The target is a YHS domain-containing protein from Pseudomonadota, possibly a single domain of it.

Target sequence: MKYWFGLILFFFSTFTMAQDPIYTGTFSNKALDGYDTVAYFTEGKPVKGAAQFKTEYQGAEWLFASQQNLDAFLADPEKYAPQYGGYCAWAVSEKKDFAPGDPQYWAIEDGKLYLNYNNKIKGLWEKDRAHHIAQGDQNWPALIGTSE

Starting minibinder, the first reference: VRKYERALARLDKQIRKVLRKAKRVAREFKAWLRFDGPPNGKKDPRKYRRRIRKHRREFRKLRRILRKLRRRKRRVQRKMRRALRRLAKAKKQ

Predicted starting complex, target first:
Amino acid sequence: MKYWFGLILFFFSTFTMAQDPIYTGTFSNKALDGYDTVAYFTEGKPVKGAAQFKTEYQGAEWLFASQQNLDAFLADPEKYAPQYGGYCAWAVSEKKDFAPGDPQYWAIEDGKLYLNYNNKIKGLWEKDRAHHIAQGDQNWPALIGTSE
Amino acid sequence: VRKYERALARLDKQIRKVLRKAKRVAREFKAWLRFDGPPNGKKDPRKYRRRIRKHRREFRKLRRILRKLRRRKRRVQRKMRRALRRLAKAKKQ
């Protein structure tokens, strides 16, 4: 157990790469784990997208539940894409770090979609949305290498 | 010589992809340890050990792939060096 942590640290410490701007899982290239990002705004719940309604945006594959939702996204991707690339909003705010955003733990605030890691972390984020959003907005450019 | 240069470029691209996946595995595991890990005590220890084993398997798989790709790259580099030496020898004669 202990020596394999050294393997992880070795990989991490010997190779520095820019983080992908859109969160996808380890062996996937799907944003939001294939959930329809537009459906959060139109249906107010997580909805799985389908393979026939897809597009590429910022290096990730985005799936939608309908042609209508795909078309809406294509017309204005920034309106519907989650903030912080779909990474956990609380981690960006409070840890200045990347963590998975979970499609099930979402919120819309001021017309913008946010994801969090799990129910507990979403609860922490919800205790003061305005604060966490302000900090996340401040921290995000430096995390993706645009603050310089 | 050009075919070896192209093969090296393709291998380097594959190595970068493996390293990116290794970074993703580390990110997932770090987040799990930080946010999902309960205080010690009441969680099922088998669930915790299964997750540890999963990440260990993922890292071992990527390490094996990386080692194979680096070995193949070294072979191509040796072939290219031999080809360049033969060309240099032929020019002298």
């Amino acid at each position: 157990m202990k020596y394999w942590f050294g393997l992880i640290l070795f990989f991490f410490s010997t190779f520095t790469m820019a983080q992908d701007p859109i969160y996808t899982g380890t062996f996937s290239n799907k944003a939001l784990d294939g959930y329809d990002t537009v459906a959060y705004f139109t249906e107010g719940k997580p909805v799985k997208g389908a393979a026939q309604f897809k597009t590429e945006y910022q290096g990730a594959e985005w799936l939608f539940a309908s042609q209508q939702n795909l078309d809406a996204f294509l017309a204005d991707p920034e309106k519907y894409a989650p903030q912080y690339g779909g990474y956990c909003a609380w981690a960006v705010s409070e840890k200045k770090d990347f963590a998975p955003g979970d499609p099930q733990y979402w919120a819309i605030e001021d017309g913008k979609l946010y994801l969090n890691y799990n129910n507990k972390i979403k609860g922490l984020w919800e205790k003061d949305r305005a604060h966490h959003i302000a900090q996340g907005d401040q921290n995000w450019p430096a995390l993706i290498g645009t603050s310089e | 010589v050009r075919k070896y240069e192209r093969a090296l470029a393709r291998l380097d691209k594959q190595i970068r992809k493996v390293l990116r996946k290794a970074k993703r595995v580390a990110r997932e595991f770090k987040a799990w340890l930080r946010f999902d890990g309960p205080p010690n005590g009441k969680k099922d220890p088998r669930k915790y050990r299964r997750r540890i084993r999963k990440h260990r398997r993922e890292f071992r798989k990527l390490r094996r792939i990386l080692r194979k790709l680096r070995r193949r790259k070294r072979r191509v580099q040796r072939k290219m060096r031999r080809a360049l030496r033969r060309l240099a020898k032929a020019k002298k004669q």

All structures and binding effects here, however believable, are computed and have not been measured.

In round 1, what does the binder gain or lose from Lys21Gln/Lys61Met? Lys21, on its first helix, rests against target Phe27, while Lys61, on its second, has no lasting partner.

Prediction: The design ranks higher and becomes the reference. Gln21 keeps the Phe27 contact and Met61 adds its own. Methionine plausibly suits an exposed aromatic ring, though neither edit is tested alone.

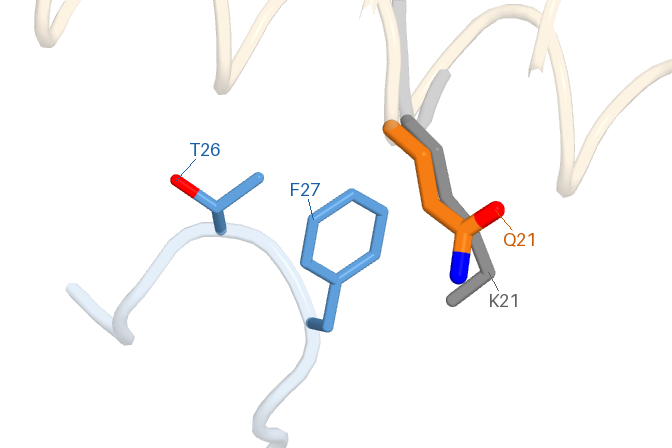
Lys21Gln near target Thr26 and Phe27, with the old side chain gray, the new one orange and target residues blue. Throughout, dashed lines are the polar contacts of just the one model drawn; the text follows the consensus of the predictions, so the two can differ.

Round 2 tries Arg20Lys/Glu58Ala. How much depends on first-helix Arg20, which lies against target Asp20, and second-helix Glu58, which touches target Phe27?

Prediction: The effect is negative. Lys20 forms a salt bridge with target Asp20, but Ala58 loses Phe27, perhaps because it is too short.

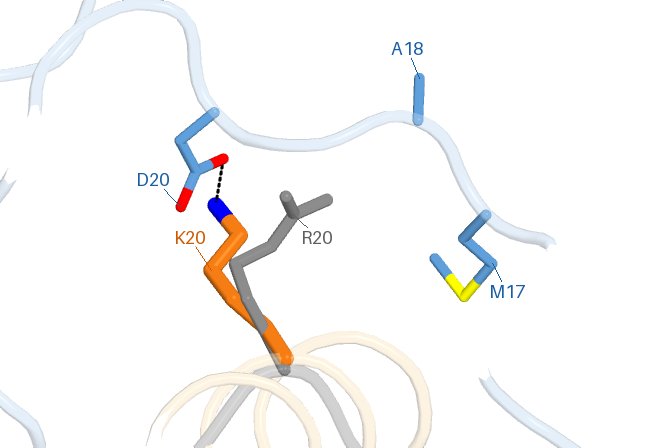
Arg20Lys with target Met17, Ala18 and Asp20.

What follows from Arg20Glu/Lys23Met/Ala31Val/His55Phe in round 3? Arg20 meets target Asp20, Lys23 hydrogen-bonds to the target's Met17 backbone, and Ala31 nestles against target Ala99, Pro100 and Tyr117. His55, on the second helix, is free.

Prediction: These edits are expected to reduce affinity. Glu20 leaves target Asp20, possibly through charge repulsion, and Met23 loses the hydrogen bond. Val31 keeps the same neighbours and Phe55 finds none. Binder Arg27 also loses its hold on target Tyr23 and Thr24.

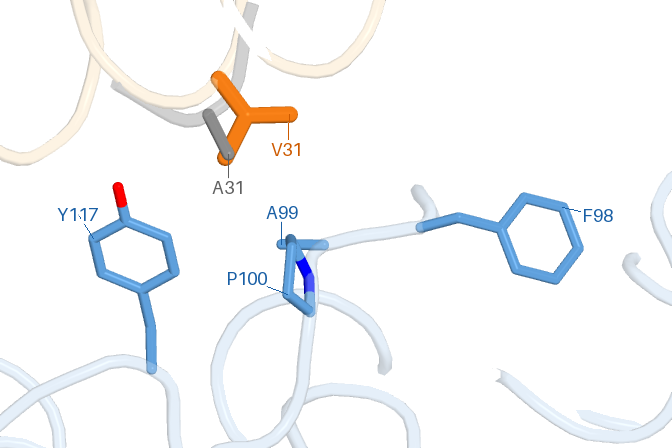
Ala31Val with target Phe98, Ala99, Pro100 and Tyr117.

Round 4 brings Gln21Met/Asp36Ala. Gln21 touches target Phe27, and Asp36, further along the first helix, hydrogen-bonds to target Tyr117 and Asn118. Do these polar side chains matter?

Prediction: The pair is predicted to be harmless, and the reference stands. Met21 still reaches Phe27, while Ala36 only grazes its partners, suggesting those hydrogen bonds are dispensable.

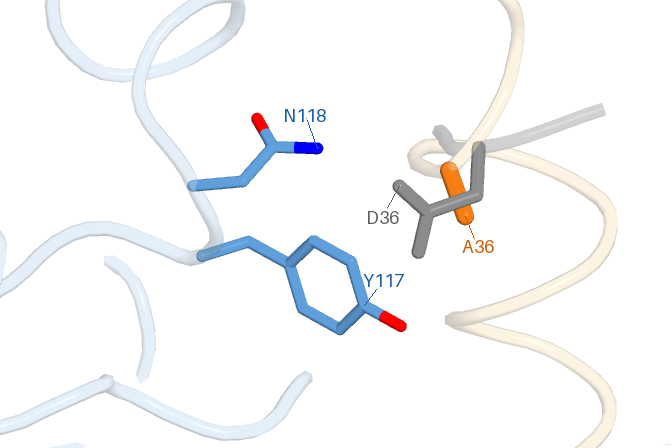
Asp36Ala with target Tyr117 and Asn118.

How does Asp12Arg/Val25Leu/Arg27Val/Lys73Phe fare in round 5? On the first helix, Val25 touches target Thr26, and Arg27 contacts target Tyr23, Thr24, Tyr87 and Phe98, partly through hydrogen bonds. Asp12 and Lys73 lie outside the interface.

Prediction: It scores above the reference and replaces it. Val27 settles against target Phe98, Ala99 and Pro100, while the Leu25 backbone and binder Glu28 gain hydrogen bonds to Thr26. Arg12 and Phe73 remain unpartnered. A compact nonpolar residue likely suits that hydrophobic patch, but the credit cannot be divided.

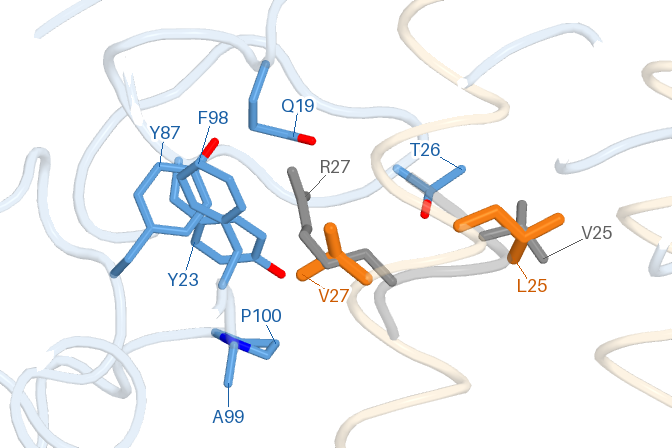
Arg27Val and Val25Leu with target Tyr23, Thr26, Tyr87, Phe98, Ala99 and Pro100.

Round 6 makes Leu25Phe/Glu28Leu. What happens when both Thr26 partners change, given that Glu28 also hydrogen-bonds to target Tyr23 and touches Pro100?

Prediction: The rank is about the same, so the edits are dropped. The binder shifts, with Phe25 meeting target Phe12 and Leu28 retaining only Pro100. New nonpolar contacts may offset the lost hydrogen bonds.

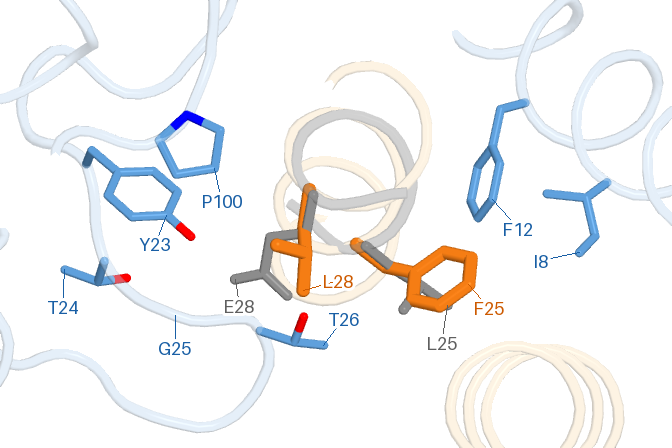
Glu28Leu and Leu25Phe with target Phe12, Tyr23, Thr26 and Pro100.

What about Lys30Gly/Leu62Ile in round 7? First-helix Lys30 forms a salt bridge with target Asp97, and second-helix Leu62 leans on target Phe27.

Prediction: The design ranks lower. Ile62 preserves its contact, so Gly30 is the likelier cause: it gives up the salt bridge, and glycine tends to weaken helices.

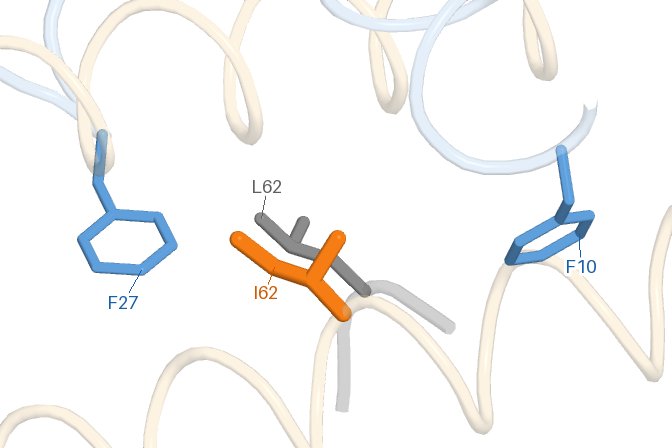
Leu62Ile with target Phe10 and Phe27.

Round 8 introduces Asp36Thr/Leu62Ser. How do small hydroxyl-bearing residues serve where Asp36 bonds to target Tyr117 and Asn118 and Leu62 covers target Phe27?

Prediction: They are predicted to be harmful. The binder moves, Thr36 only brushes its partners, and both Ser62 and Glu58 lose Phe27. Since alanine was tolerated at 36, suspicion falls mainly on the lost leucine.

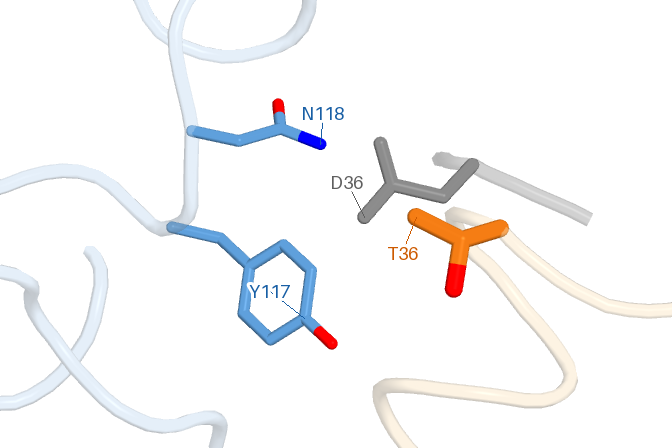
Asp36Thr with target Tyr117 and Asn118.

In round 9, does Ala26Gly/Glu58His make a difference? First-helix Ala26 touches target Phe11, and Glu58 touches target Phe27.

Prediction: The effect is roughly neutral, and the reference is unchanged. Gly26 loses Phe11 while His58 keeps Phe27, so position 58 seems not to need a negative charge.

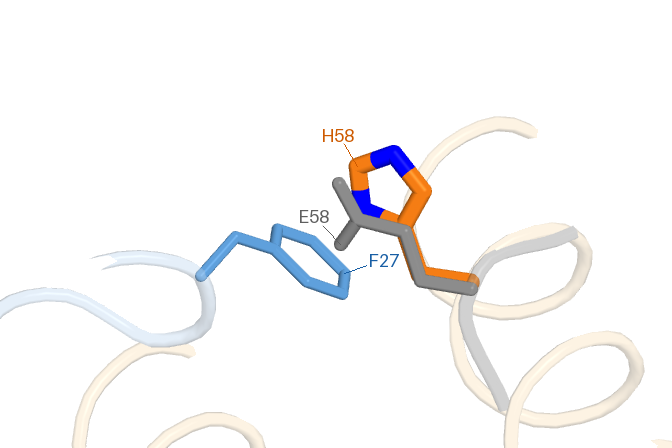
Glu58His with target Phe27.

Round 10 combines Gln21Glu/Lys23Phe/Ala31Leu/Glu58Leu. Gln21 now touches target Thr26, and Lys23 hydrogen-bonds to the target backbone at Thr14 and Met17. Ala31 faces target Ala99, Pro100 and Tyr117, and Glu58 faces Phe27. Where does this combination land?

Prediction: It scores far below the reference, and no binding arrangement is modelled reliably. Crowding at 31 or lost hydrogen bonding at 23 would fit round 3 as well, but there are no dependable contacts to confirm either.

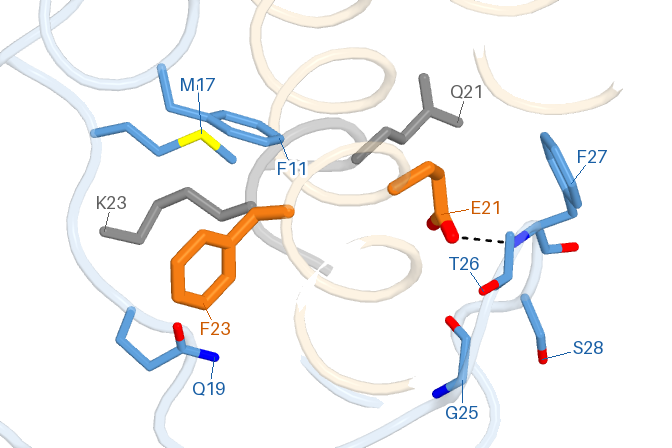
Lys23Phe and Gln21Glu with target Met17, Gln19, Thr26 and Phe27.

What does Arg16Val/Glu58Val do in round 11? First-helix Arg16 skims target Met17, and Glu58 lies against target Phe27.

Prediction: Expected affinity hardly moves, and neither edit is kept. Val16 makes no lasting contact. Val58 holds Phe27, which binder Gln21 regains and Leu62 loses, so contacts around this ring may be partly interchangeable.

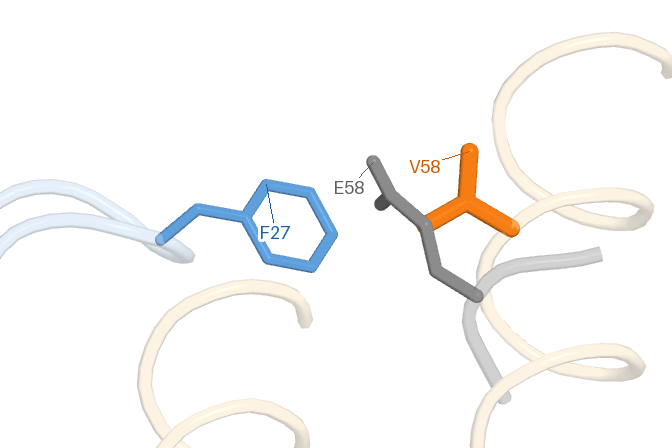
Glu58Val with target Phe27.

Round 12 places Arg16Tyr/Leu33Tyr on the first helix. What do aromatic rings do where Arg16 only just reaches target Met17 and Leu33 has no target partner?

Prediction: They are predicted to be harmless but are not adopted. Tyr16 remains marginal and Tyr33 unengaged, probably because both lie outside the main interface.

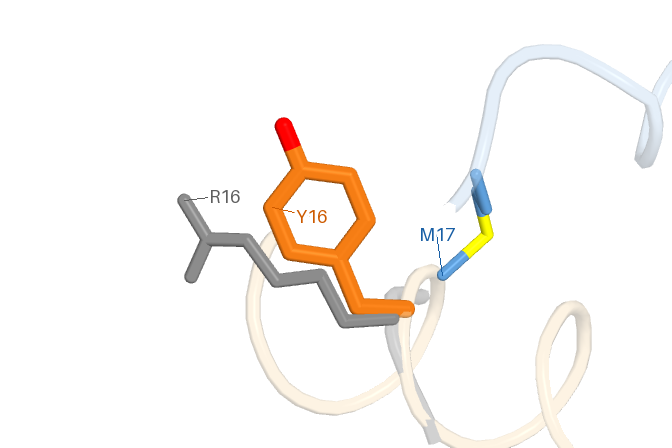
Arg16Tyr with target Met17.

How does the binder respond to Gln21Lys/Phe59Arg in round 13? Gln21 touches target Thr26, and second-helix Phe59 rests on target Gly6, Leu7 and Phe10.

Prediction: It ranks about level with the reference, which stays. In a shifted arrangement, Lys21 meets Phe27 and Arg59 has no partner. Contact with the target's hydrophobic N-terminal stretch appears to add little.

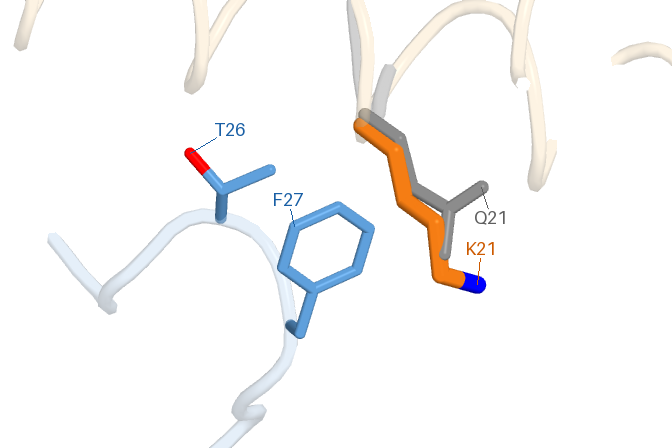
Gln21Lys with target Thr26 and Phe27, the old binder overlaid on the new pose.

Round 14 changes the second helix with Arg56Pro/Phe59Tyr. What comes of replacing Arg56, beside target Tyr3, and Phe59, against target Gly6, Leu7 and Phe10?

Prediction: The effect is negative. Pro56 loses Tyr3, Tyr59 moves to Phe10 and Phe11, and binder Leu62 leaves Phe27. Proline, which disrupts helical backbone hydrogen bonding, is the more plausible cause.

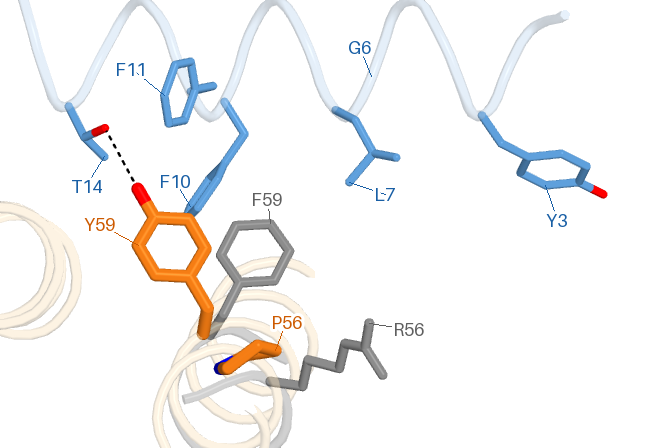
Phe59Tyr and Arg56Pro with target Tyr3, Gly6, Leu7, Phe10 and Phe11.

In round 15, what is the result of Arg24Phe/Asp44Ser? First-helix Arg24 makes a salt bridge with target Asp20 and hydrogen bonds to target Thr24, Gly25 and Thr26. Asp44 sits in a binder loop, without a target partner.

Prediction: The pair is expected to enhance affinity and becomes the reference. The binder shifts, and Phe24 lies against target Asp20, Tyr23, Gly25, Thr26 and Tyr87, while Gln21 gains a hydrogen bond to the Thr26 backbone. Ser44 stays unengaged, so fitting a ring beside the tyrosines is the likely benefit, though it is not isolated.

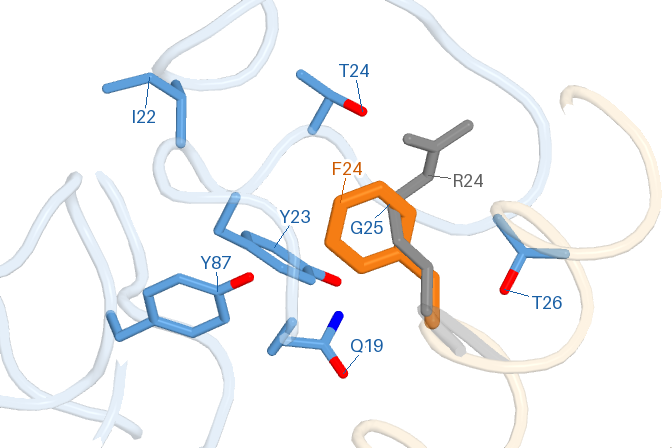
Arg24Phe with target Tyr23, Thr24, Gly25, Thr26 and Tyr87.

Round 16 tries Gln21Leu/Lys30Trp/Phe59Trp/Met61Tyr. Gln21 bonds to target Thr26, Lys30 pairs with target Asp97, Met61 touches target Phe27, and Phe59 is now free. What do these hydrophobic and aromatic replacements bring?

Prediction: The design ranks far lower. Leu21 touches Thr26 and Phe27 without the hydrogen bond, and Trp30 and Tyr61 lose their partners. Trp59 reaches target Phe11, apparently too little to compensate.

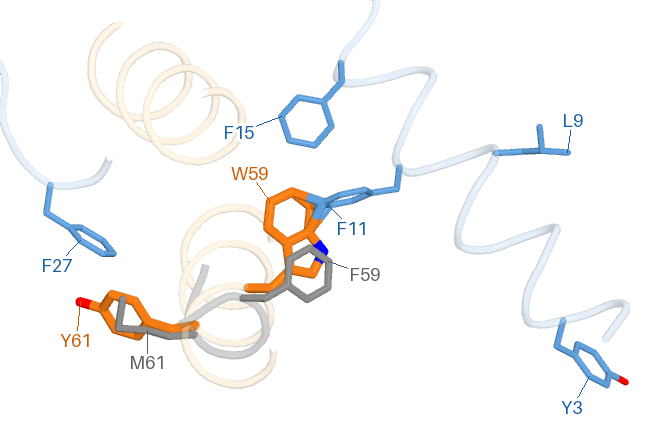
Phe59Trp and Met61Tyr with target Phe11 and Phe27.

The best design is therefore that of round 15, which also carries the edits of rounds 1 and 5. It ranks far higher than the start, with a confidently modelled interface.

Final sequence: VRKYERALARLRKQIRKVLRQAKFLAVEFKAWLRFDGPPNGKKSPRKYRRRIRKHRREFRMLRRILRKLRRRFRRVQRKMRRALRRLAKAKKQ

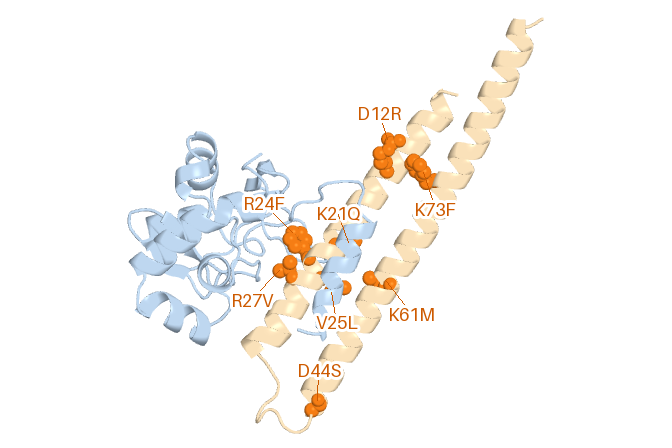
The final complex, with the target pale blue, the binder pale orange and side chains that differ from the start as orange spheres.

Against this target, the predictions favor a first helix with an aromatic ring at 24 beside target Tyr23 and Tyr87, and a compact nonpolar residue at 27 against target Phe98, Ala99 and Pro100. Binder Phe35, never varied, extends the hydrophobic contact to target Trp90, Tyr117 and Ile121. Positive side chains at 20 and 23 pair with target Asp20, and those at 30 and 34 with target Asp97. Gln21, the Leu25 backbone and Glu28 hydrogen-bond to target Thr26, although substitutions there are sometimes tolerated. On the second helix, Met61 and a residue larger than alanine at 58 cover target Phe27.

Though drawn from combined edits, the predictions argue against removing the charge at 23 or 30, enlarging Ala31, placing a small polar residue at 62, or putting proline within the second helix.